The target is a VCBS domain-containing protein from Aeromonas.

Target sequence: DESNPTLTETGTLTVTDVDGADEAKFLAGNGVASTGALGSLSITEGGAWSYNVDNSKVQYLGEGETKVETFTVASVDGTTHTVTITITGVNDAALITGTDTGG

Starting antibody Fv, with heavy and light chains each numbered sequentially: VH: QVQLVQSGAEVKKPGASVKVSCKASGYTFTDYGMNWMRQAPGQGLEWMGWIRIRYRKPTYADKFQGRVTFTLDTSISTAYMELSRLRSDDTAVYYCARGSGRRRNVVFAKWGQGTLVTVSS VL: DVVMTQSPLSLPVTLGQPASISCRSSQSLLKKNGVNYLHWYLQKPGQSPQLLIYLALFQAWGVPDRFSGSGSGTDFTLKISRVEAEDVGVYYCMQSIQLPYTFGQGTKLEIK

Predicted complex (target, then binder):
Amino acid sequence: DESNPTLTETGTLTVTDVDGADEAKFLAGNGVASTGALGSLSITEGGAWSYNVDNSKVQYLGEGETKVETFTVASVDGTTHTVTITITGVNDAALITGTDTGG
Amino acid sequence: QVQLVQSGAEVKKPGASVKVSCKASGYTFTDYGMNWMRQAPGQGLEWMGWIRIRYRKPTYADKFQGRVTFTLDTSISTAYMELSRLRSDDTAVYYCARGSGRRRNVVFAKWGQGTLVTVSS
Amino acid sequence: DVVMTQSPLSLPVTLGQPASISCRSSQSLLKKNGVNYLHWYLQKPGQSPQLLIYLALFQAWGVPDRFSGSGSGTDFTLKISRVEAEDVGVYYCMQSIQLPYTFGQGTKLEIK
């Protein structure tokens, strides 16, 4: 428990602004989590995101079982984007992977 | 870390002008606009206008048109708001707040600490 | 101008209990892109406003999960699921769909 109390995954979303790259920014914050999400996500204006979840909350996953969580964030132009996190149980641990939808 | 630090409190007589500064740090000054709000004692917030810093393009709320001027010193990352022909009902705390981008102004996540301007005879 | 009307204007709440604040706009705040340009701020005593919720639904950085926003068009709600002592202050809604940007009158939340 002490060796890995919080599981973390990171990534980067990108956005293209038709008016110019200088306005291709995200609104920083925690977004909107899917119902029942166990972890939390934050995103920077540059699109760098970080997901964290307490290891204890995901220990119920048996080997090969998954929990999928989504987080919706907004860019300055008003469009929304989704980060999808998949947590997979593996022999008394969990593996977290994250994907974005298209970008 | 993004910070907006405003100049100190001022006491003015009716008819005078006041110039409040807002010094930005922790980001590229010209990549965001700057908004100005005020709040009279015990009252709510009122938007005074904003300036698109990259383009030096101010927009003033109609109520303040003709009395307020937004200026910049980009060499020191500082925005200024000057309000002229002060009246006692201009007594308020004045805030600067960073906009969302060069041209877009969705929401203000970062605010200065406020500057009290008191107008009394 | 878009008129923003908050209710209640005064909200005494017992610690640990939920709180709900309403904001109504004189015009729709929903843009064609599907988001509402409605934001919530908290001004704690002696402090500048801090952003809580933007675009009606999205939490700002560092805002606890007990704060949530809902609504669309002209009717919006800020909810605090369990009020804590640090939540005391004045809550403002703001629209940014058109100039001039306008704020609600404020809702003063107090612990009773």

All structures and changes in binding described here are computed predictions, not measurements.

## Mutant 1: heavy 100 and 103

Heavy S100K with heavy R103T is expected to reduce affinity sharply. In the starting design, which is the first template, these CDR-H3 residues touch two target loops: Ser100 rests against target Val76, and Arg103 forms a salt bridge with target Asp19. Lysine may crowd the first site, and threonine cannot supply the charge for the second. The mutant cannot be placed reliably on the target, however, so neither explanation can be checked.

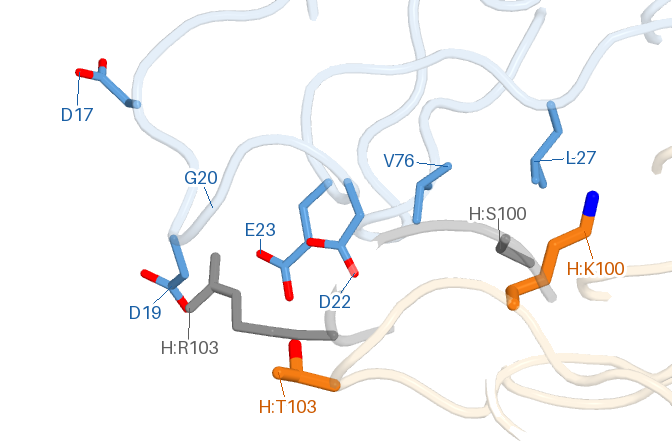
Heavy S100K and R103T, with old side chains in gray, new ones in orange, and target residues including Asp19, Glu23 and Val76 in blue. These views use one predicted model apiece and draw its polar contacts as dashes; the text goes by what most predictions agree on, which may be fewer bonds.

## Mutant 2: heavy 103 and light 55

Pairing heavy R103V with light L55K is predicted to destabilize the complex severely, leaving no trustworthy binding geometry. Valine cannot keep the salt bridge to target Asp19, while lysine puts a charge where light Leu55 meets the nonpolar target Leu27. Either could be responsible, and the template is unchanged.

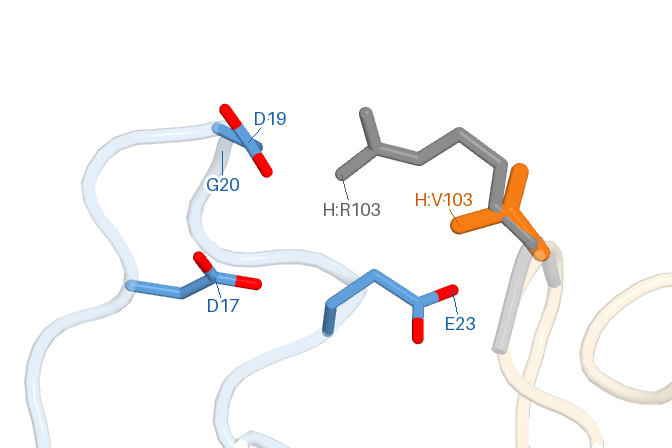
Heavy R103V, laid onto the template's pose, near target Asp17, Asp19 and Glu23.

## Mutant 3: heavy 102

Heavy R102Y leaves predicted affinity about the same and is not kept. The arginine's salt bridge to target Asp22 disappears, but tyrosine retains the backbone hydrogen bond to target Glu23 and lies against that residue. Heavy Arg104 also gains a backbone hydrogen bond to Glu23. The salt bridge therefore seems either dispensable or readily compensated.

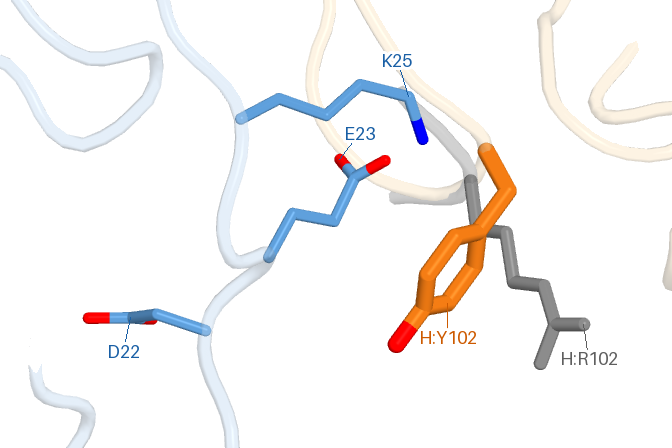
Heavy R102Y beside target Asp22, Glu23 and Lys25.

## Mutant 4: heavy 104 and light 35

With heavy R104H and light V35F, the modelled interface improves. Histidine gives up the arginine's salt bridges to target Asp17, Asp19 and Glu23 but stays against target Val76 and Asp77. In CDR-L1, valine only grazes the target, whereas the larger phenylalanine covers Ala74, Gly78, Thr79 and Thr80.

These small strand residues plausibly offer a good surface for an aromatic ring, although the contributions of the two mutations cannot be separated. Both enter the template.

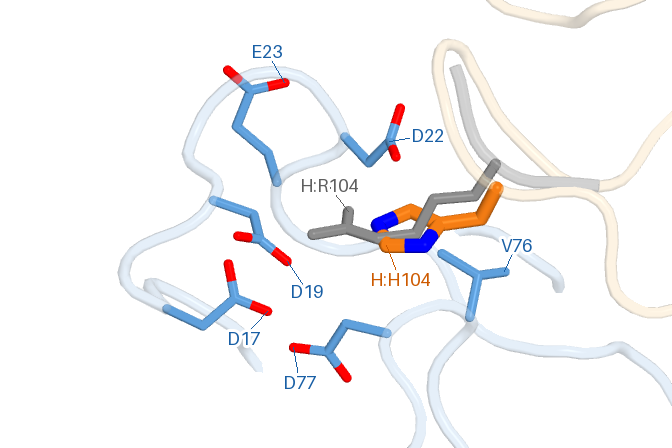
Heavy R104H among target Asp17, Asp19, Glu23, Val76 and Asp77.

## Mutant 5: heavy 101 and light 35

Heavy G101Y plus light F35N is expected to reduce affinity. The tyrosine reaches target Asp22 and Lys25, where glycine makes little contact, but heavy Asp31 and Tyr32 both lose interactions with Lys25. Asparagine trades the phenylalanine's broad packing for a hydrogen bond to the backbone of target Gly78. The new contacts may not repay those they displace, and neither mutation is kept.

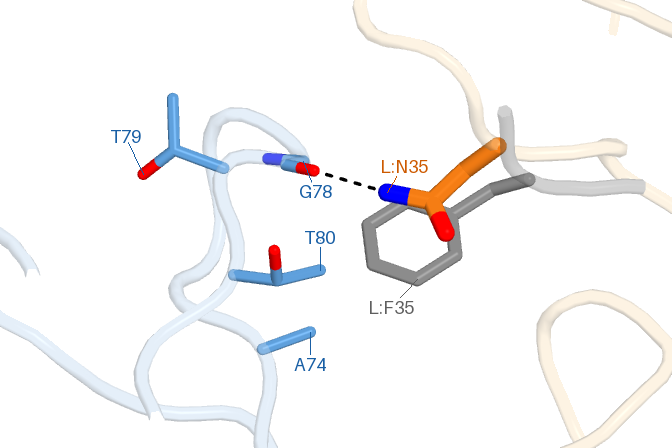
Light F35N beside target Ala74, Gly78, Thr79 and Thr80.

## Mutant 6: light 54 and 58

The modelled interface deteriorates greatly with light Y54M and F58V. In the template, the framework residue Tyr54 lies against target Leu27 and Ala28 and hydrogen-bonds to their backbone, while Phe58 in CDR-L2 covers target Val32, Thr72 and Val73. Methionine lacks the hydroxyl, and valine has much less reach than a ring. Removing both aromatics may explain why no dependable pose emerges, and the template retains them.

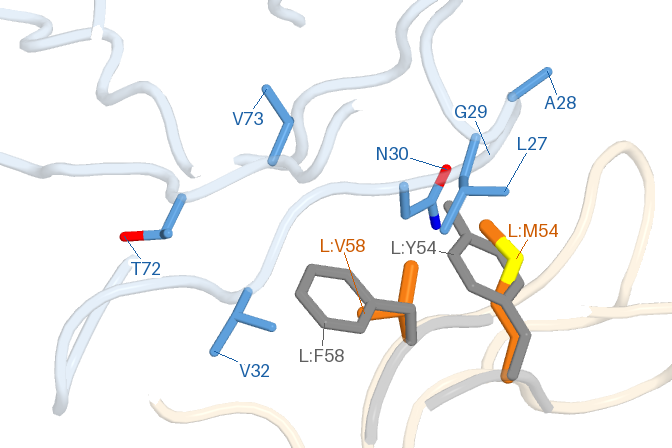
Light Y54M and F58V with target Leu27, Ala28, Val32, Thr72 and Val73.

## Mutant 7: light 58

On its own, light F58R is predicted to destabilize the complex severely, and it is discarded. Where the arginine would sit is uncertain, as is the placement of the whole antibody. The patch formed by target Val32, Thr72 and Val73 is largely nonpolar, so it probably offers little compensation for stripping water from a charged group.

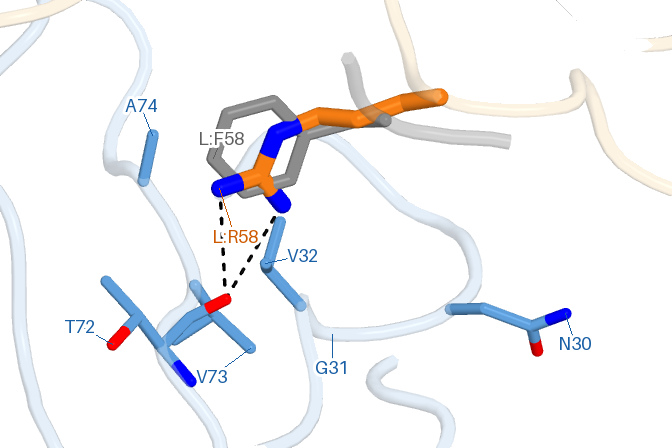
Light F58R near target Val32, Thr72, Val73 and Ala74.

## Mutant 8: heavy 104

Heavy H104N is expected to reduce affinity. Asparagine hydrogen-bonds to target Glu23 and still touches target Val76, but loses the histidine's contact with target Asp77. Next door, heavy Arg103 loses its packing on target Asp19 and its hydrogen bond to that residue's backbone. The smaller side chain may seat this stretch of CDR-H3 less well, and histidine stays.

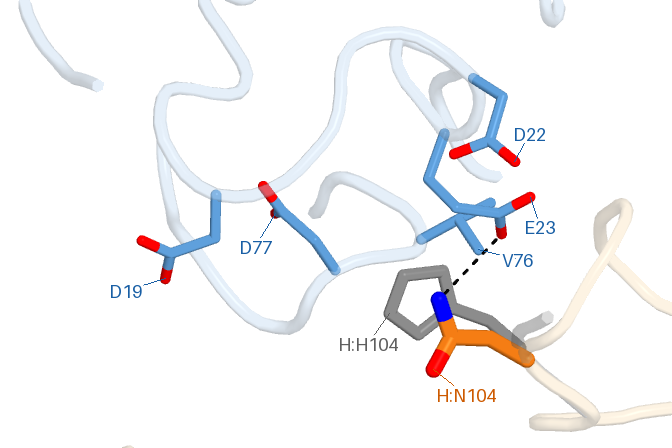
Heavy H104N with target Asp19, Glu23, Val76 and Asp77.

## Mutant 9: heavy 102

The predicted stability of the complex is essentially unchanged by heavy R102P. Arginine touches target Asp22 in this template, and proline touches both Asp22 and Glu23. Heavy His104 leaves target Val76 and Asp77 for a backbone hydrogen bond to Glu23, while heavy Val106 picks up Val76. These exchanges appear to balance, again suggesting that position 102 needs no charge. Proline is not carried forward.

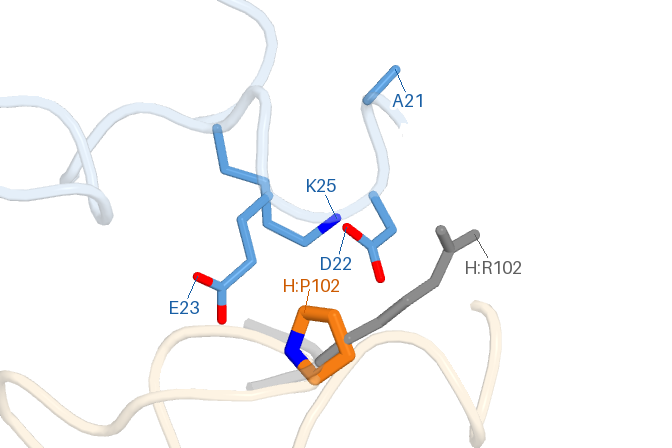
Heavy R102P beside target Ala21, Asp22, Glu23 and Lys25.

## Mutant 10: light 33 and 59

Together, light N33I and Q59H are expected to reduce affinity greatly, and both are dropped. Light Asn33 hydrogen-bonds to the backbone of target Gly78, and light Gln59 holds target Asn30 through both backbone and side chain. Isoleucine has no polar side-chain group, and histidine may not reproduce glutamine's geometry. With no credible model of the bound mutant, it is unclear which matters more.

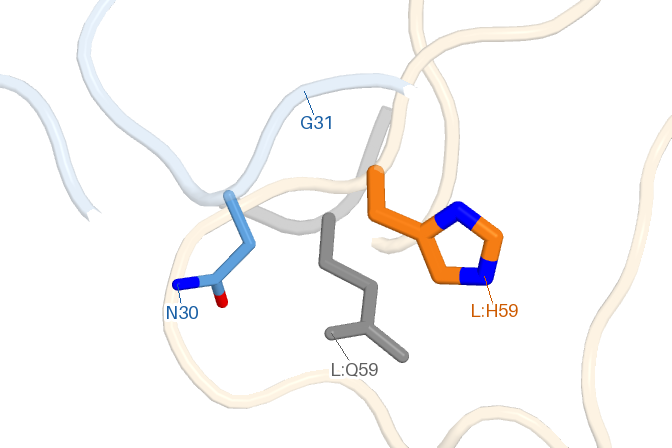
Light Q59H next to target Asn30 and Gly31.

## Mutant 11: heavy 100

Heavy S100H is predicted to destabilize the complex strongly, leaving its arrangement unresolved. Serine sits against target Val76, where there may be no room for an imidazole ring. A size limit would also fit the result with lysine in mutant 1, and here no second mutation complicates the reading. The template keeps serine.

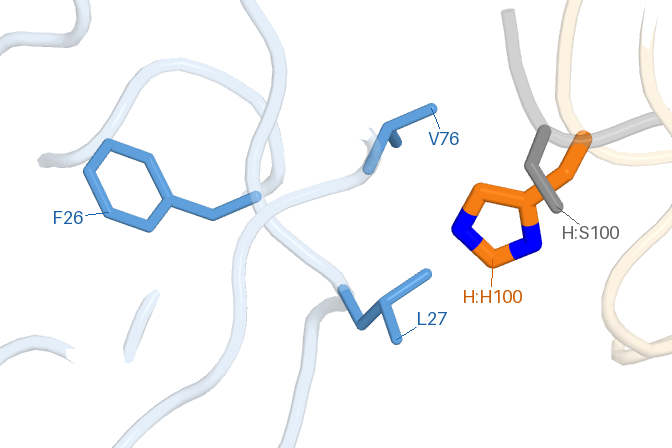
Heavy S100H near target Phe26, Leu27 and Val76.

## Mutant 12: light 57 and 61

Light L57I with light W61L is expected to enhance affinity. At position 57, isoleucine settles against target Val32, which leucine scarcely reaches. At 61, leucine keeps the tryptophan's contacts with target Ala28, Gly29 and Ser42 but gives up Ile43 and Thr44. Between them, light Phe58 extends onto target Gly31 and Ala74.

CDR-L2 may fit more closely as a whole, though neither mutation can take the credit alone. Both join the template.

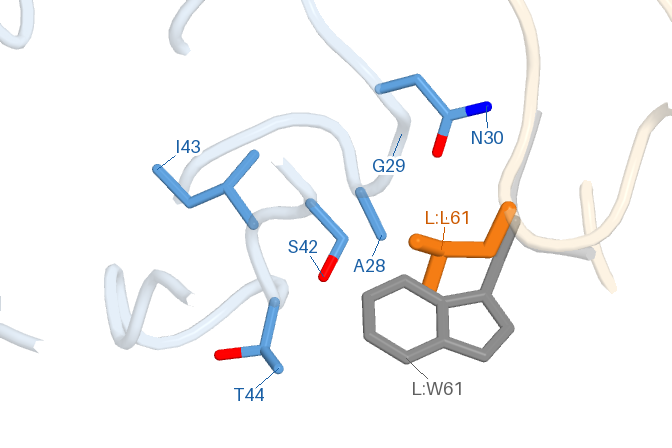
Light W61L with target Ala28, Gly29, Ser42, Ile43 and Thr44.

## Mutant 13: heavy 107 and light 61

When heavy V107N is combined with light L61Q, the modelled interface deteriorates sharply. Glutamine only brushes target Ala28, Gly29 and Ser42, where leucine packs. Heavy 107 has marginal contact with target Leu27 before and after, so the contacts say little about its role. Both mutations put polar amides in place of hydrophobic side chains, which may be costly in sheltered positions. Neither is retained.

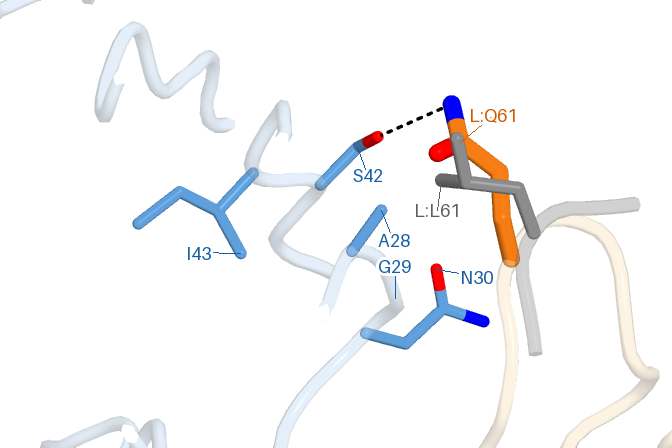
Light L61Q near target Ala28, Gly29, Asn30 and Ser42.

## Mutant 14: heavy 104

Heavy H104S is predicted to destabilize the complex. In this template, histidine hydrogen-bonds to target Glu23 while also lying against Val76 and Asp77, linking two parts of the target. Serine makes only a backbone hydrogen bond to Glu23. A new hydrogen bond from heavy Tyr55 to target Asp22 apparently does not offset the lost packing, and the template stands.

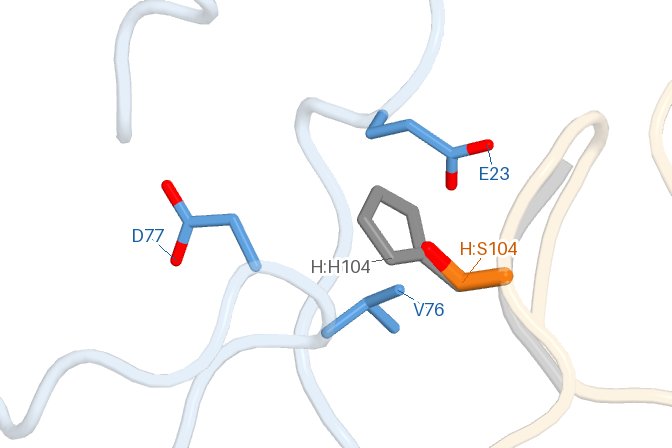
Heavy H104S with target Glu23, Val76 and Asp77.

## Mutant 15: heavy 102

Heavy R102G is predicted to stabilize the complex and passes into the template. The arginine's salt bridge with target Asp22, a helix residue, gives way to a hydrogen bond between the two backbones. Heavy Arg52 takes over the pairing with Asp22, and heavy Asp31 forms a salt bridge with target Lys25.

Since tyrosine and proline make no clear difference in earlier templates, removing the charge is unlikely to be the whole explanation. Glycine's small size and flexibility may let the loop approach the helix more comfortably.

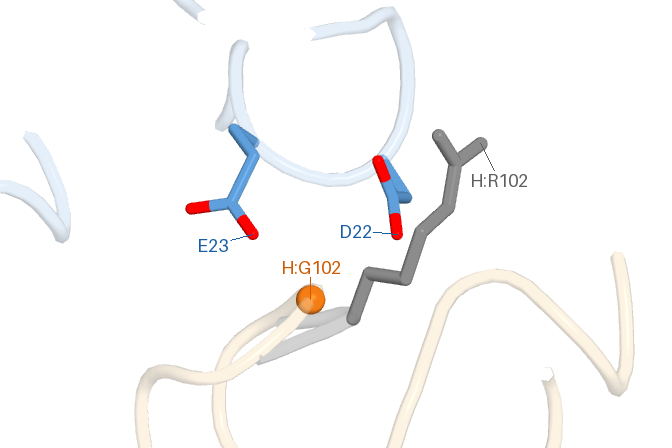
Heavy R102G beside target Asp22 and Glu23.

## Mutant 16: heavy 104 and light 35, 60 and 61

The combination of heavy H104K with light F35V, A60Q and L61W is expected to reduce affinity greatly. Lysine touches target Asp77 but lacks the histidine's hydrogen bonds to target Glu23 and the Val76 backbone. Valine surrenders most of the phenylalanine's coverage around target Gly78. Glutamine at 60, like alanine, hardly meets the target, and tryptophan merely skims target Ala28 and Gly29.

Contact thins at several sites at once, so the damage may be shared. None of these mutations is adopted.

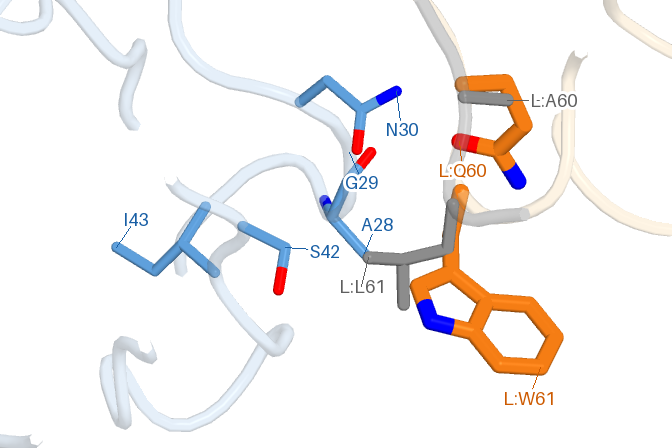
Light A60Q and L61W near target Ala28, Gly29, Asn30 and Ser42.

## Mutant 17: heavy 103 and 104, light 35 and 61

With heavy R103Q and H104S and light F35S and L61W, the modelled interface improves, and all four are kept. Glutamine gives up the arginine's salt bridges to target Asp19 and Glu23, but hydrogen-bonds to the Asp19 backbone and stays against Glu23. Heavy Ser104 bonds to Glu23 through both side chain and backbone and, unlike in mutant 14, keeps contact with target Val76 and Asp77. Nearby, heavy Ser100 gains a hydrogen bond to the Val76 backbone.

Light Ser35 replaces ring packing with a hydrogen bond to the backbone of target Gly78. Light Trp61 spans target Ala28, Gly29 and Ser42 through Thr44, much more than it reaches in mutant 16. The different behavior of heavy Ser104 and light Trp61 here suggests that their fit depends on their neighbors, and no single mutation can be credited.

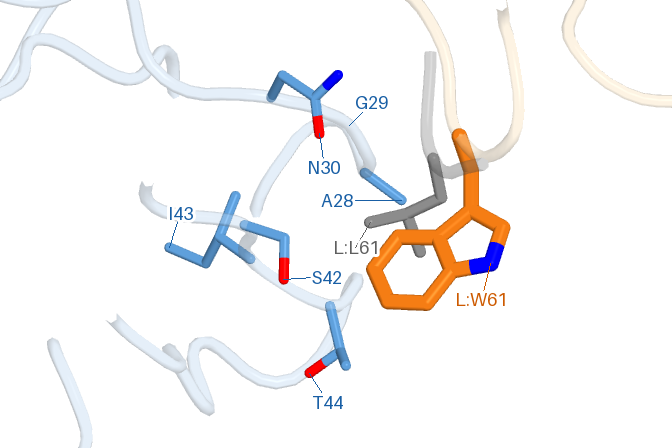
Light L61W with target Ala28, Gly29, Ser42, Ile43 and Thr44.

## The resulting design

Mutant 17 is the best design overall, with a predicted interface far better than that of the start. It differs from the start by heavy R102G, R103Q and R104S and light V35S and L57I.

Final sequence: VH: QVQLVQSGAEVKKPGASVKVSCKASGYTFTDYGMNWMRQAPGQGLEWMGWIRIRYRKPTYADKFQGRVTFTLDTSISTAYMELSRLRSDDTAVYYCARGSGGQSNVVFAKWGQGTLVTVSS VL: DVVMTQSPLSLPVTLGQPASISCRSSQSLLKKNGSNYLHWYLQKPGQSPQLLIYLAIFQAWGVPDRFSGSGSGTDFTLKISRVEAEDVGVYYCMQSIQLPYTFGQGTKLEIK

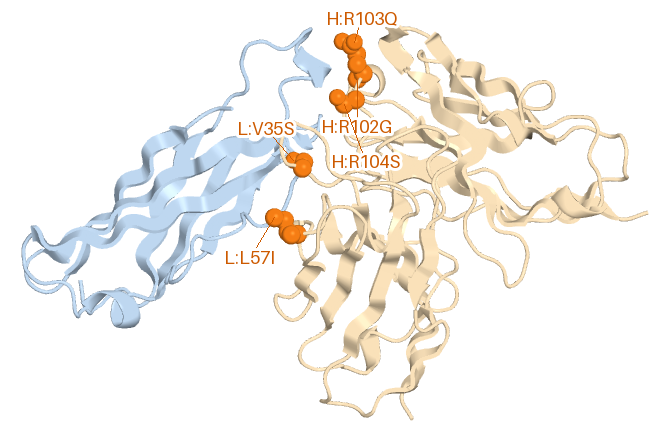
The whole final complex, with the target in pale blue, the antibody in pale orange and side chains that differ from the start as orange spheres.

## What the predictions favor

On the light chain, the predictions favor nonpolar packing around CDR-L2, with Ile57 and Phe58 on the patch around target Val32, and leucine or tryptophan at 61 over target Ala28, Gly29 and Ser42. Light Tyr54 and Gln59 add hydrogen bonds along the target loop from Leu27 to Asn30, though the case for each rests on paired mutations. At light 35, both phenylalanine and serine appear in favored combinations.

On the heavy chain, they favor small residues in CDR-H3: serine at 100 against target Val76, and glycine at 102 beside target Asp22. Heavy 104 does best with a polar side chain that keeps contact with target Val76 and Asp77, either histidine or, with suitable accompanying mutations, serine. Although this face of the target is acidic, heavy 102 to 104 can engage it through uncharged hydrogen bonds, while heavy Arg54 and Arg98 supply salt bridges to target Asp22 and Glu45, respectively.

The predictions argue against bulk at heavy 100, arginine at light 58, and polar amides at heavy 107 and light 61 together. They also caution against judging a design by its salt bridges alone, or assuming that a mutation behaves the same way in every combination.